Replacements in a minibinder against S-adenosylmethionine decarboxylase

The starting design is a 65-residue minibinder modelled against a bacterial S-adenosylmethionine decarboxylase proenzyme.

Target: MSKNNLKPALHAVQTEQAAADEHFICKDGMRYAGMHLIIDLWGGKHLDNLALVKQALTEAVSEIGATLLNIDLHHFEPNGGISGVAVLAESHMSIHTWPEKGYAALDVFVCGDCQPQKAIPVLRRAFLPDNIQCTELKRGLVL

Starting design: MNIDFDPEKDEDDGSYRVSVPADEVGSDDWLELLDEISPYAPGGIRMKDADPDTWVIIFHEELEQ

Folding the sequences together gives this model.
């Protein structure tokens, strides 16, 4: 089985207690466990469509560079709302929709080399919202 | 990078704002801009549509007051 262009293993060959902070991101004088995006999506379409929501989440996982392990979605009645989670090797992505309000709440938490911000264009194309707000947080920030 | 790092301070709430073309959201230049902002915003960054052509990135330089 060939490696799929993994990053150089220089940090990975060190002990788990090495200067790479045992799997924390170390960047710009800061150390943190991962990046967490909190996304509010308003005026969205297709928020009651289970297949399209699943497709959008699957595409978002691929675009951010994460690995999908499992996806579990529940379709509610009577509003057609959808709630669920995509379990990633790098953590998770979750969604809950209120189709009657045109609103969806999402969060994307990933560690490592993922670029979770790349989920935003995918969600915009899939749900055609009037606007998106996103808060980006460093989780586990070590002083 | 095609996006200028020239944040404007909002006098009402003390936040800094950087405007980004909407078609740059998700691009490598946009990600590079977020990386440039990151050291100034340890408490986080907010992003949102400002109009159909523009996104705005909002952050506070200090979190602990």
């Amino acid at each position: 089985m060939s490696k799929n262009n993994l990053k150089p293993a220089l940090h990975a060959v060190q002990t788990e207690q090495a200067a790479a902070d045992e799997h924390f991101i170390c960047k710009d004088g800061m150390r943190y466990a991962g990046m967490h995006l909190i996304i509010d999506l308003w005026g969205g379409k297709h928020l009651d469509n289970l297949a399209l929501v699943k497709q959008a989440l699957t595409e978002a996982v691929s675009e951010i560079g994460a690995t999908l392990l499992n996806i579990d979605l529940h379709h509610f009645e009577p509003n057609g709302g959808i709630s669920g989670v995509a379990v990633l090797a790098e953590s998770h992505m979750s969604i809950h929709t209120w189709p009657e309000k045109g609103y969806a709440a999402l969060d994307v938490f990933v560690c490592g080399d993922c670029q979770p911000q790349k989920a935003i264009p995918v969600l915009r194309r899939a749900f055609l919202p009037d606007n998106i707000q996103c808060t980006e947080l460093k989780r586990g920030l070590v002083l | 990078m095609n996006i200028d790092f020239d944040p404007e301070k909002d006098e009402d709430d003390g936040s800094y704002r950087v405007s980004v073309p909407a078609d740059e959201v998700g691009s490598d230049d946009w990600l590079e801009l977020l990386d440039e902002i990151s050291p100034y915003a340890p408490g986080g960054i907010r992003m949102k549509d400002a109009d159909p052509d523009t996104w705005v990135i909002i952050f506070h330089e200090e979190l602990e007051q």

The binder's third strand pairs with a target strand, I45, M47 and D49 making backbone hydrogen bonds to target E136, C134 and I132. D49 also forms a salt bridge with target R124, and W55 rests on target I120, R124 and I132. On the binder's helix, W30, L31 and L34 gather around target Q117, while D35, S38 and P39 meet target K27, K138 and D28. All structures and outcomes here come from computation, not from an assay. Each design is compared with the parent, the best design so far.

Design 1. P42I replaces a loop proline that grazes target M30, K138 and L141. In terms of binding, it presumably makes the binder far inferior to the parent. No reliable pose emerges, so contacts cannot explain the result; in this sequence, the loop may need proline's rigidity.

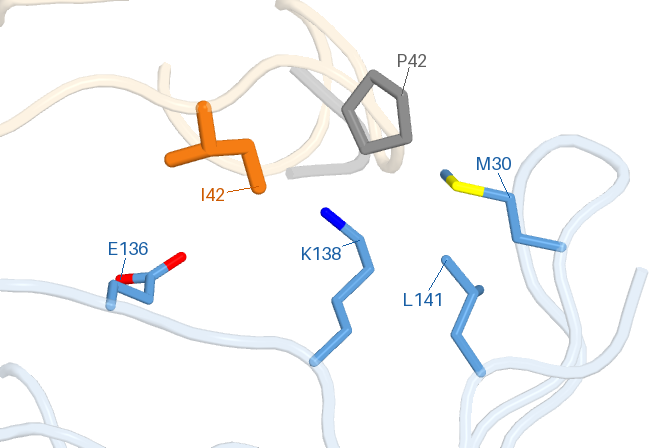
P42I laid onto the parent's pose, with the old side chain gray, the new one orange, and target M30, E136, K138 and L141 blue. Throughout, dashed lines are the polar contacts of just the one model drawn; the text counts only contacts that most of the models share.

Design 2. F5Y and E64L change two loop residues without lasting target contacts. Given both, the variant is expected to surpass the parent in binding, and it becomes the new parent. L64 settles on target M30 and D49 gains a backbone hydrogen bond to target N131, while W55 leaves target R124. Leucine plausibly suits the nonpolar methionine better than glutamate does, though neither replacement is tested alone.

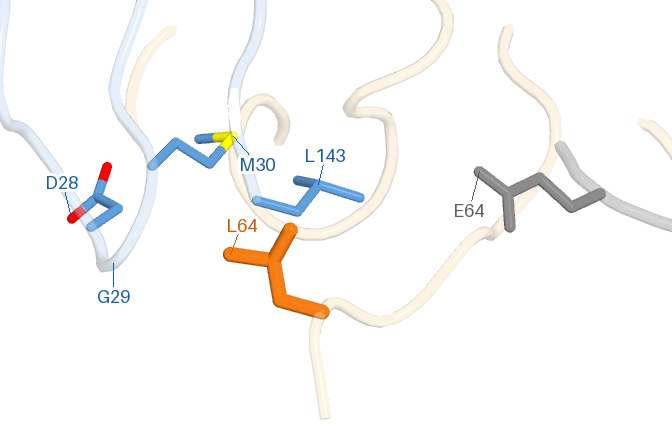
E64L with target D28, G29, M30 and L143, the old binder laid onto the new pose.

Design 3. I3D changes a loop residue with no stable contact, and G26H a loop glycine that skims target K118 and P121. Predicted binding is severely impaired. The complex cannot be placed with confidence; histidine may crowd the target helix, but the aspartate could also be responsible.

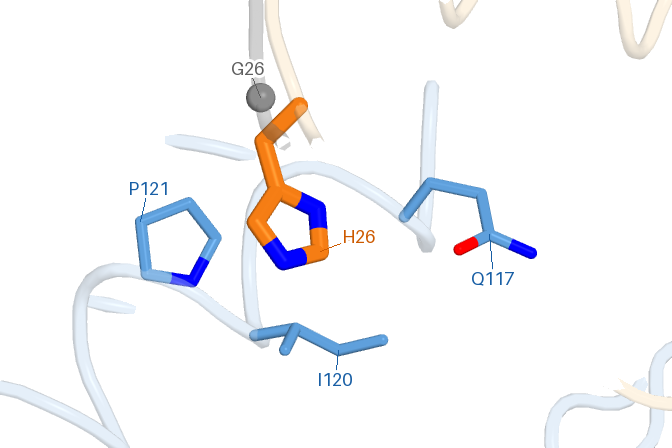
G26H with target Q117, I120 and P121.

Design 4. P42I is made in the current parent, where the proline still grazes target M30, K138 and L141. Computed affinity improves, and the replacement is carried forward. I42 lies against target L141, L64 reaches target L143, P39 meets target M30, and S38 adds a backbone hydrogen bond to target K138. Only F5Y and E64L separate this from design 1, so isoleucine may need L64 nearby to complete a hydrophobic cluster.

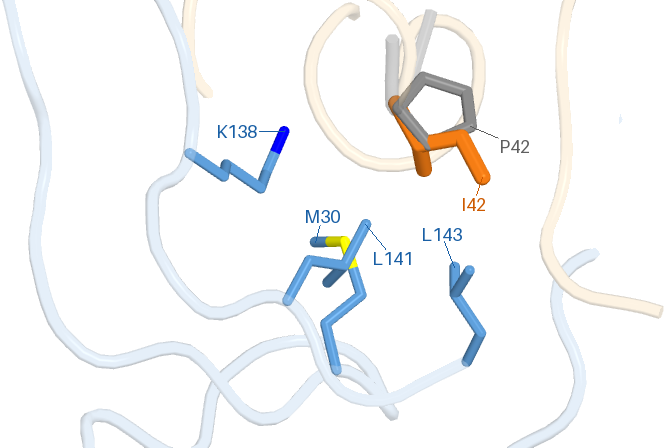
P42I with target M30, K138, L141 and L143.

Design 5. A22L enlarges a loop alanine that has no regular target partner. Bearing it, the binder is predicted to bind much less strongly. L22 only brushes target R124, while P39 and L64 lose target M30 and L64 loses target L143. The added bulk seems to unseat that cluster.

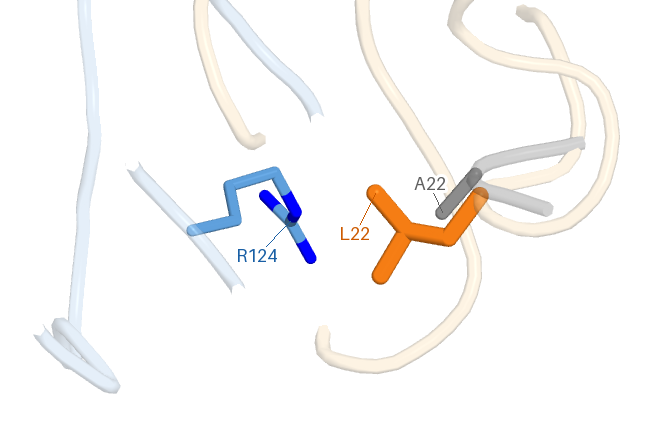
A22L with target R124.

Design 6. G26L replaces the loop glycine beside target K118 and P121. It presumably leaves binding far inferior to the parent's. L26 presses on target Q117 and P121, but L31 loses target Q117 and K118. Together with design 3, this suggests that the loop needs glycine's small size or backbone freedom.

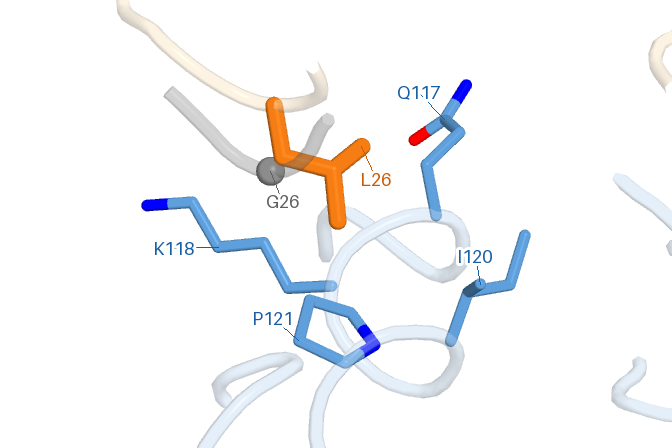
G26L with target Q117, K118, I120 and P121.

Design 7. P7V changes a first-strand proline without a persistent contact. The variant is expected to surpass the parent in binding, and takes its place. V7 only lightly touches target M1, S2 and L6, which explains little. Valine favors strands and restores a backbone NH, so it may steady the binder's sheet.

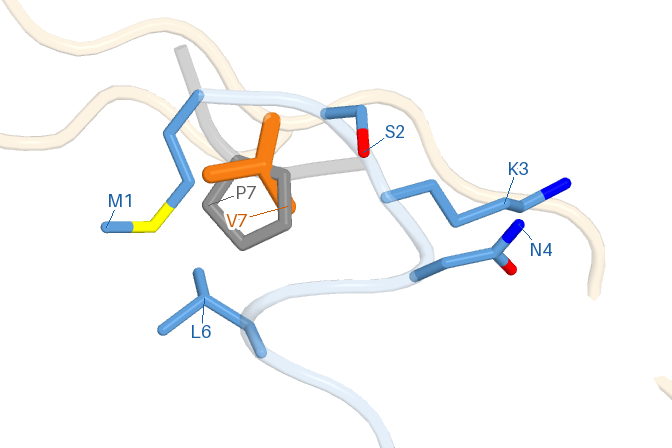
P7V with target M1, S2, K3, N4 and L6.

Design 8. S38Y replaces the helix serine that hydrogen-bonds to target K138. Modelled binding is impaired. Y38 contacts target M35, E136 and K138 and hydrogen-bonds to target Q117 and E136, while V25 gains target I120 and P121. These additions apparently do not repay the lost hydrogen bonds to K138.

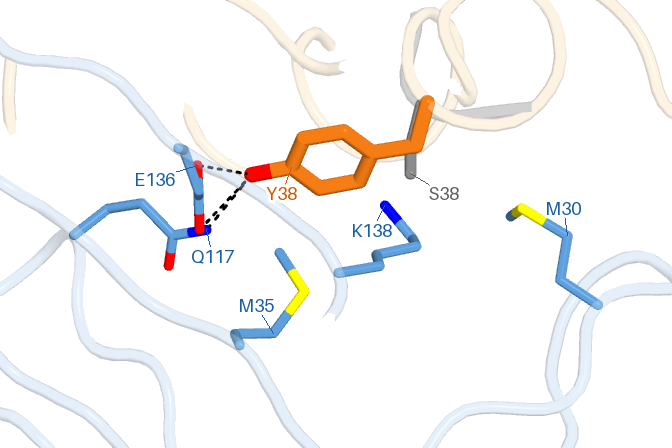
S38Y with target M30, M35, Q117, E136 and K138.

Design 9. M1H changes the binder's first residue, which has no lasting contact. Predicted affinity stays about level, and the parent stands. H1 is equally unengaged, and new contacts from Y40 to target A12 and from R46 to target Q133 seem to add little.

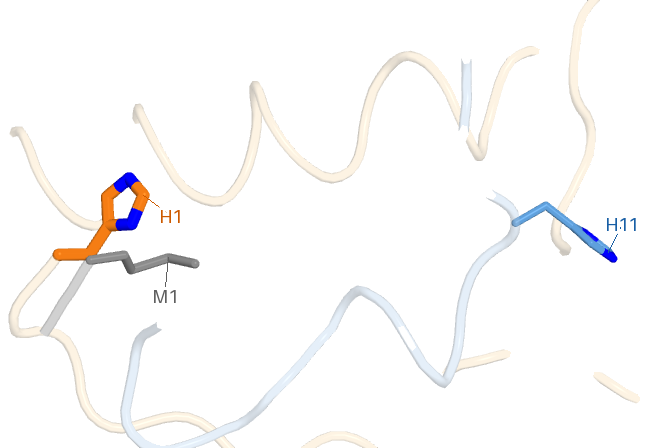
M1H with target H11.

Design 10. D35Y replaces the helix aspartate salt-bridged to target K27, and G44Y a loop glycine that skims target E136 and L137. Bearing both, the binder is predicted to bind far less strongly. Y44 lies on target T135 and L137 and L33 reaches target L6, but the salt bridge and the contacts with target M30 and L143 disappear. Lost charge, added bulk or both could be the cause.

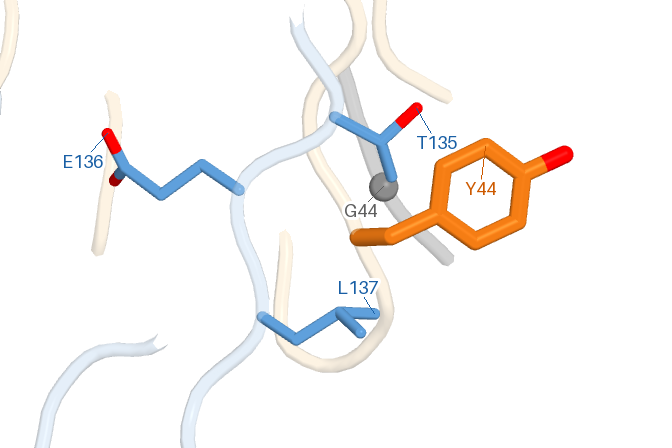
G44Y with target T135, E136 and L137.

Design 11. L31E replaces a helix leucine resting on target Q117 and K118. For binding, it presumably makes the design far inferior to the parent. E31 meets target Q115 and Q117, and binder D28 forms a salt bridge with target K118, but S38 and D49 lose backbone hydrogen bonds to target K138 and N131. Leucine probably covers the aliphatic stems of glutamine and lysine better than a charged side chain can.

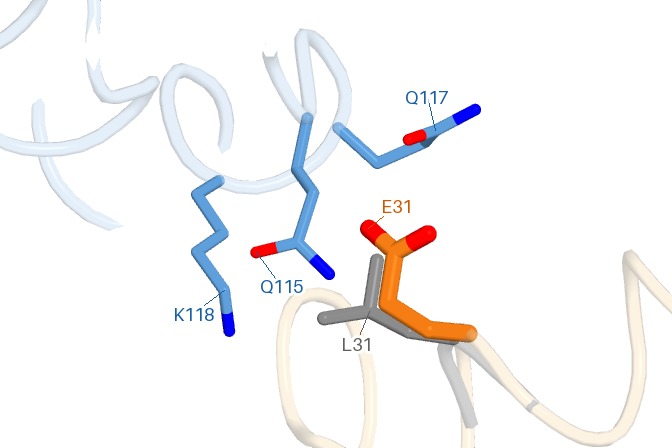
L31E with target Q115, Q117 and K118.

Design 12. Y5N shrinks a loop tyrosine that just reaches target K3. The variant is expected to fall short of the parent in binding. The asparagine finds no stable partner and the binder shifts, suggesting that the ring helps set its position.

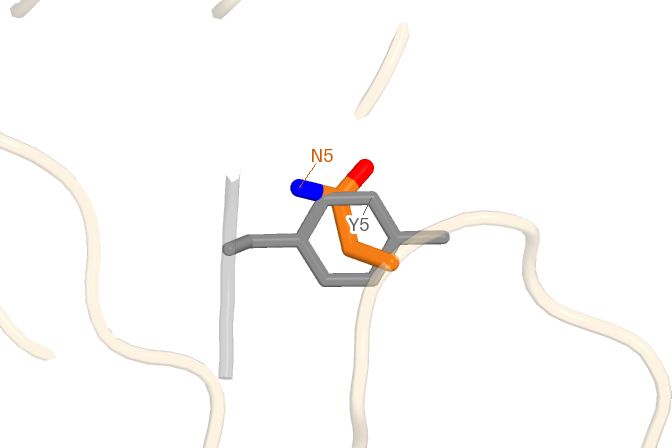
Y5N, with the old binder laid onto the new pose.

Design 13. P39I replaces the helix proline lying against target D28 and M30. Binding-wise, the variant is predicted to be impaired. I39 keeps only target D28, I42 leaves target L141, and S38 and D49 lose some hydrogen bonding, despite new contacts from W55 and E61. Proline's compact ring may keep its neighbors aligned.

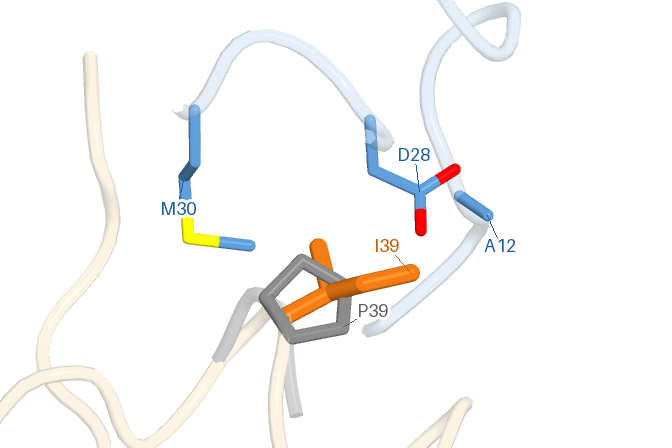
P39I with target A12, D28 and M30.

Design 14. K9R changes a first-strand lysine with no regular target partner. Computed affinity is roughly retained, and the parent stays. R9 keeps the charge and also remains unengaged, which likely explains the tolerance; Y40 again picks up target A12.

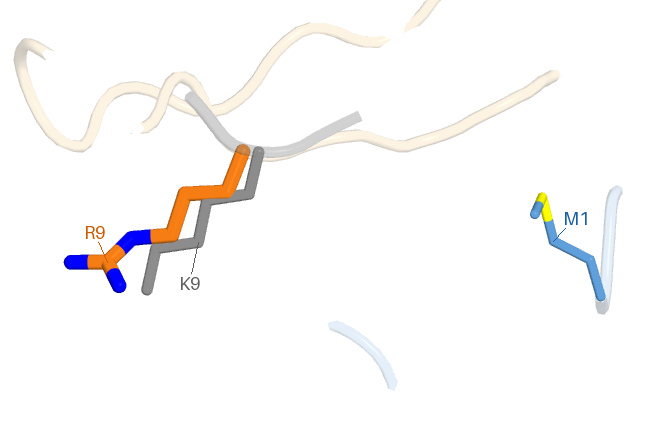
K9R with target M1.

Design 15. Y16L replaces a second-strand tyrosine resting on target M1, and K48H a third-strand lysine resting on target Q133. With both, the binder is expected to bind much less strongly. No dependable pose remains to show why, and the two effects cannot be separated.

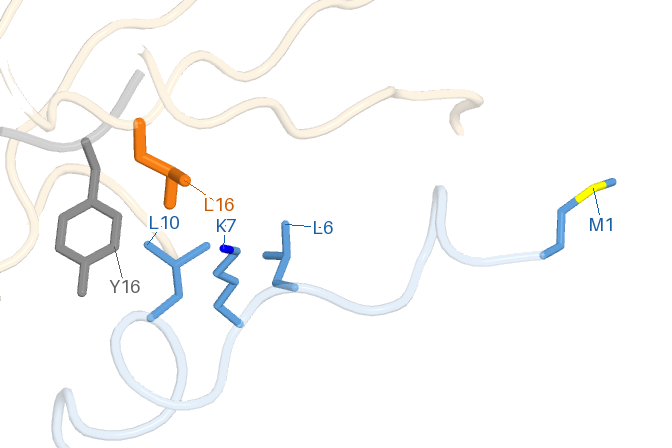
Y16L with target M1, L6, K7 and L10.

Design 16. Y5E and V7F change loop and strand residues that lightly touch the target's N-terminal segment. They presumably make binding far inferior to the parent's. Neither new residue holds a contact, the binder moves, and P39 and L64 lose target M30. Losing the ring at position 5 may matter, as in design 12, but so may the bulk of F7.

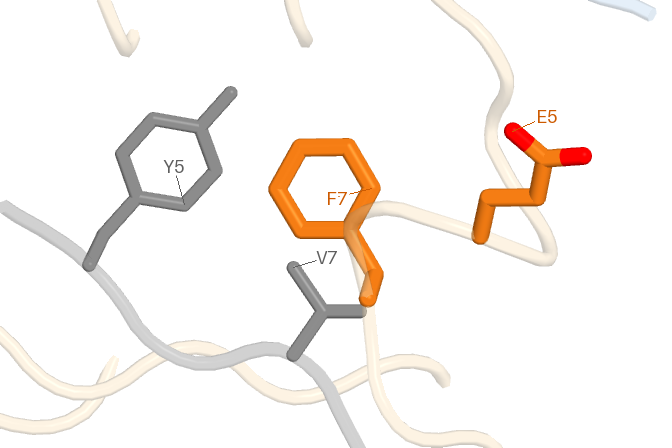
Y5E and V7F, with the old binder laid onto the new pose.

Design 17. D4F replaces a loop aspartate salt-bridged to target K3, and V25M a loop valine that brushes target I120, P121 and R124. Given both, binding is expected to fall far short of the parent's. F4 contacts target K3 and N4 and M25 contacts target R124, but D49 loses its backbone hydrogen bond to target N131. Packing may be a poor substitute for the salt bridge, or methionine may be too long.

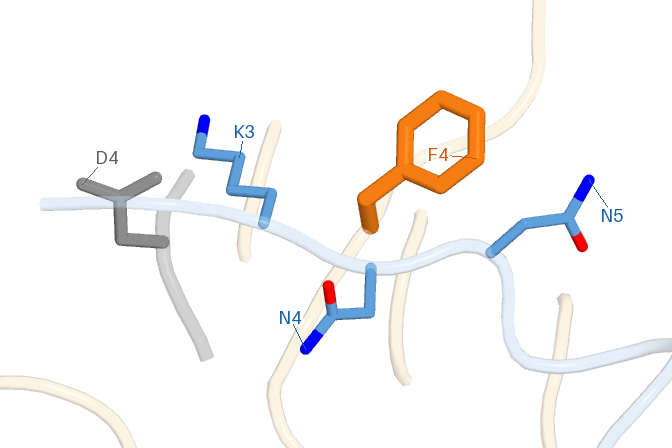
D4F with target K3, N4 and N5, the old binder laid onto the new pose.

Design 18. E36L changes a helix residue without a stable contact, and D49E lengthens the strand aspartate that engages target R124, N131 and I132. Modelled binding is impaired. L36 reaches target L6, while E49 keeps the salt bridge and strand pairing but loses target N131 and the side-chain hydrogen bond to target I132. Glutamate may overreach, although E36L could contribute.

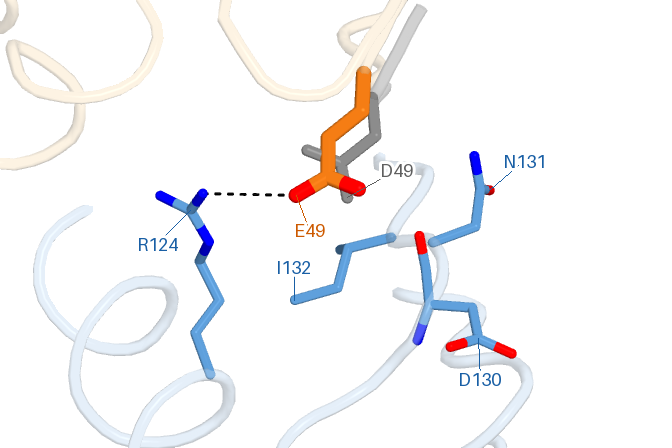
D49E with target R124, D130, N131 and I132.

The best of the series is design 7, which carries F5Y, P7V, P42I and E64L. Its interface is modelled with confidence, and it is predicted to bind far better than the starting design.

Final design: MNIDYDVEKDEDDGSYRVSVPADEVGSDDWLELLDEISPYAIGGIRMKDADPDTWVIIFHEELLQ

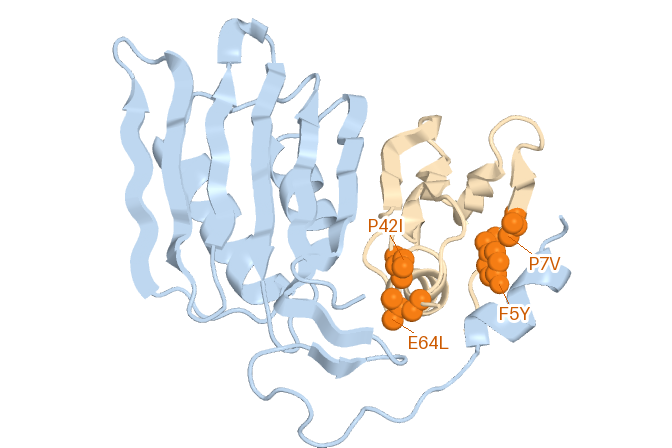
The final complex, with the target pale blue, the binder pale orange, and side chains that differ from the start as orange spheres.

The predictions favor a binder that pairs I45, M47 and D49 with the target strand from I132 to E136, with W55 covering target I120 and I132 and, probably, a short acid at 49 facing target R124. On the helix, they favor nonpolar W30, L31 and L34 around target Q117, a small hydrogen-bonding serine at 38 for target K138, and proline at 39. The target patch of M30, L141 and L143 suits aliphatic residues at 42 and 64, although I42 helps only once Y5 and L64 are present. Near the target's N-terminus, the preferred residues are an aromatic at 5 and valine at 7. The salt bridges from D4 and D35 to target K3 and K27 look worth keeping, though neither is changed alone.

The predictions disfavor bulk at 22, 26 and 38 and a negative charge at 31. Added contacts are no guarantee of better predicted binding, especially when they displace existing hydrogen bonds or hydrophobic packing.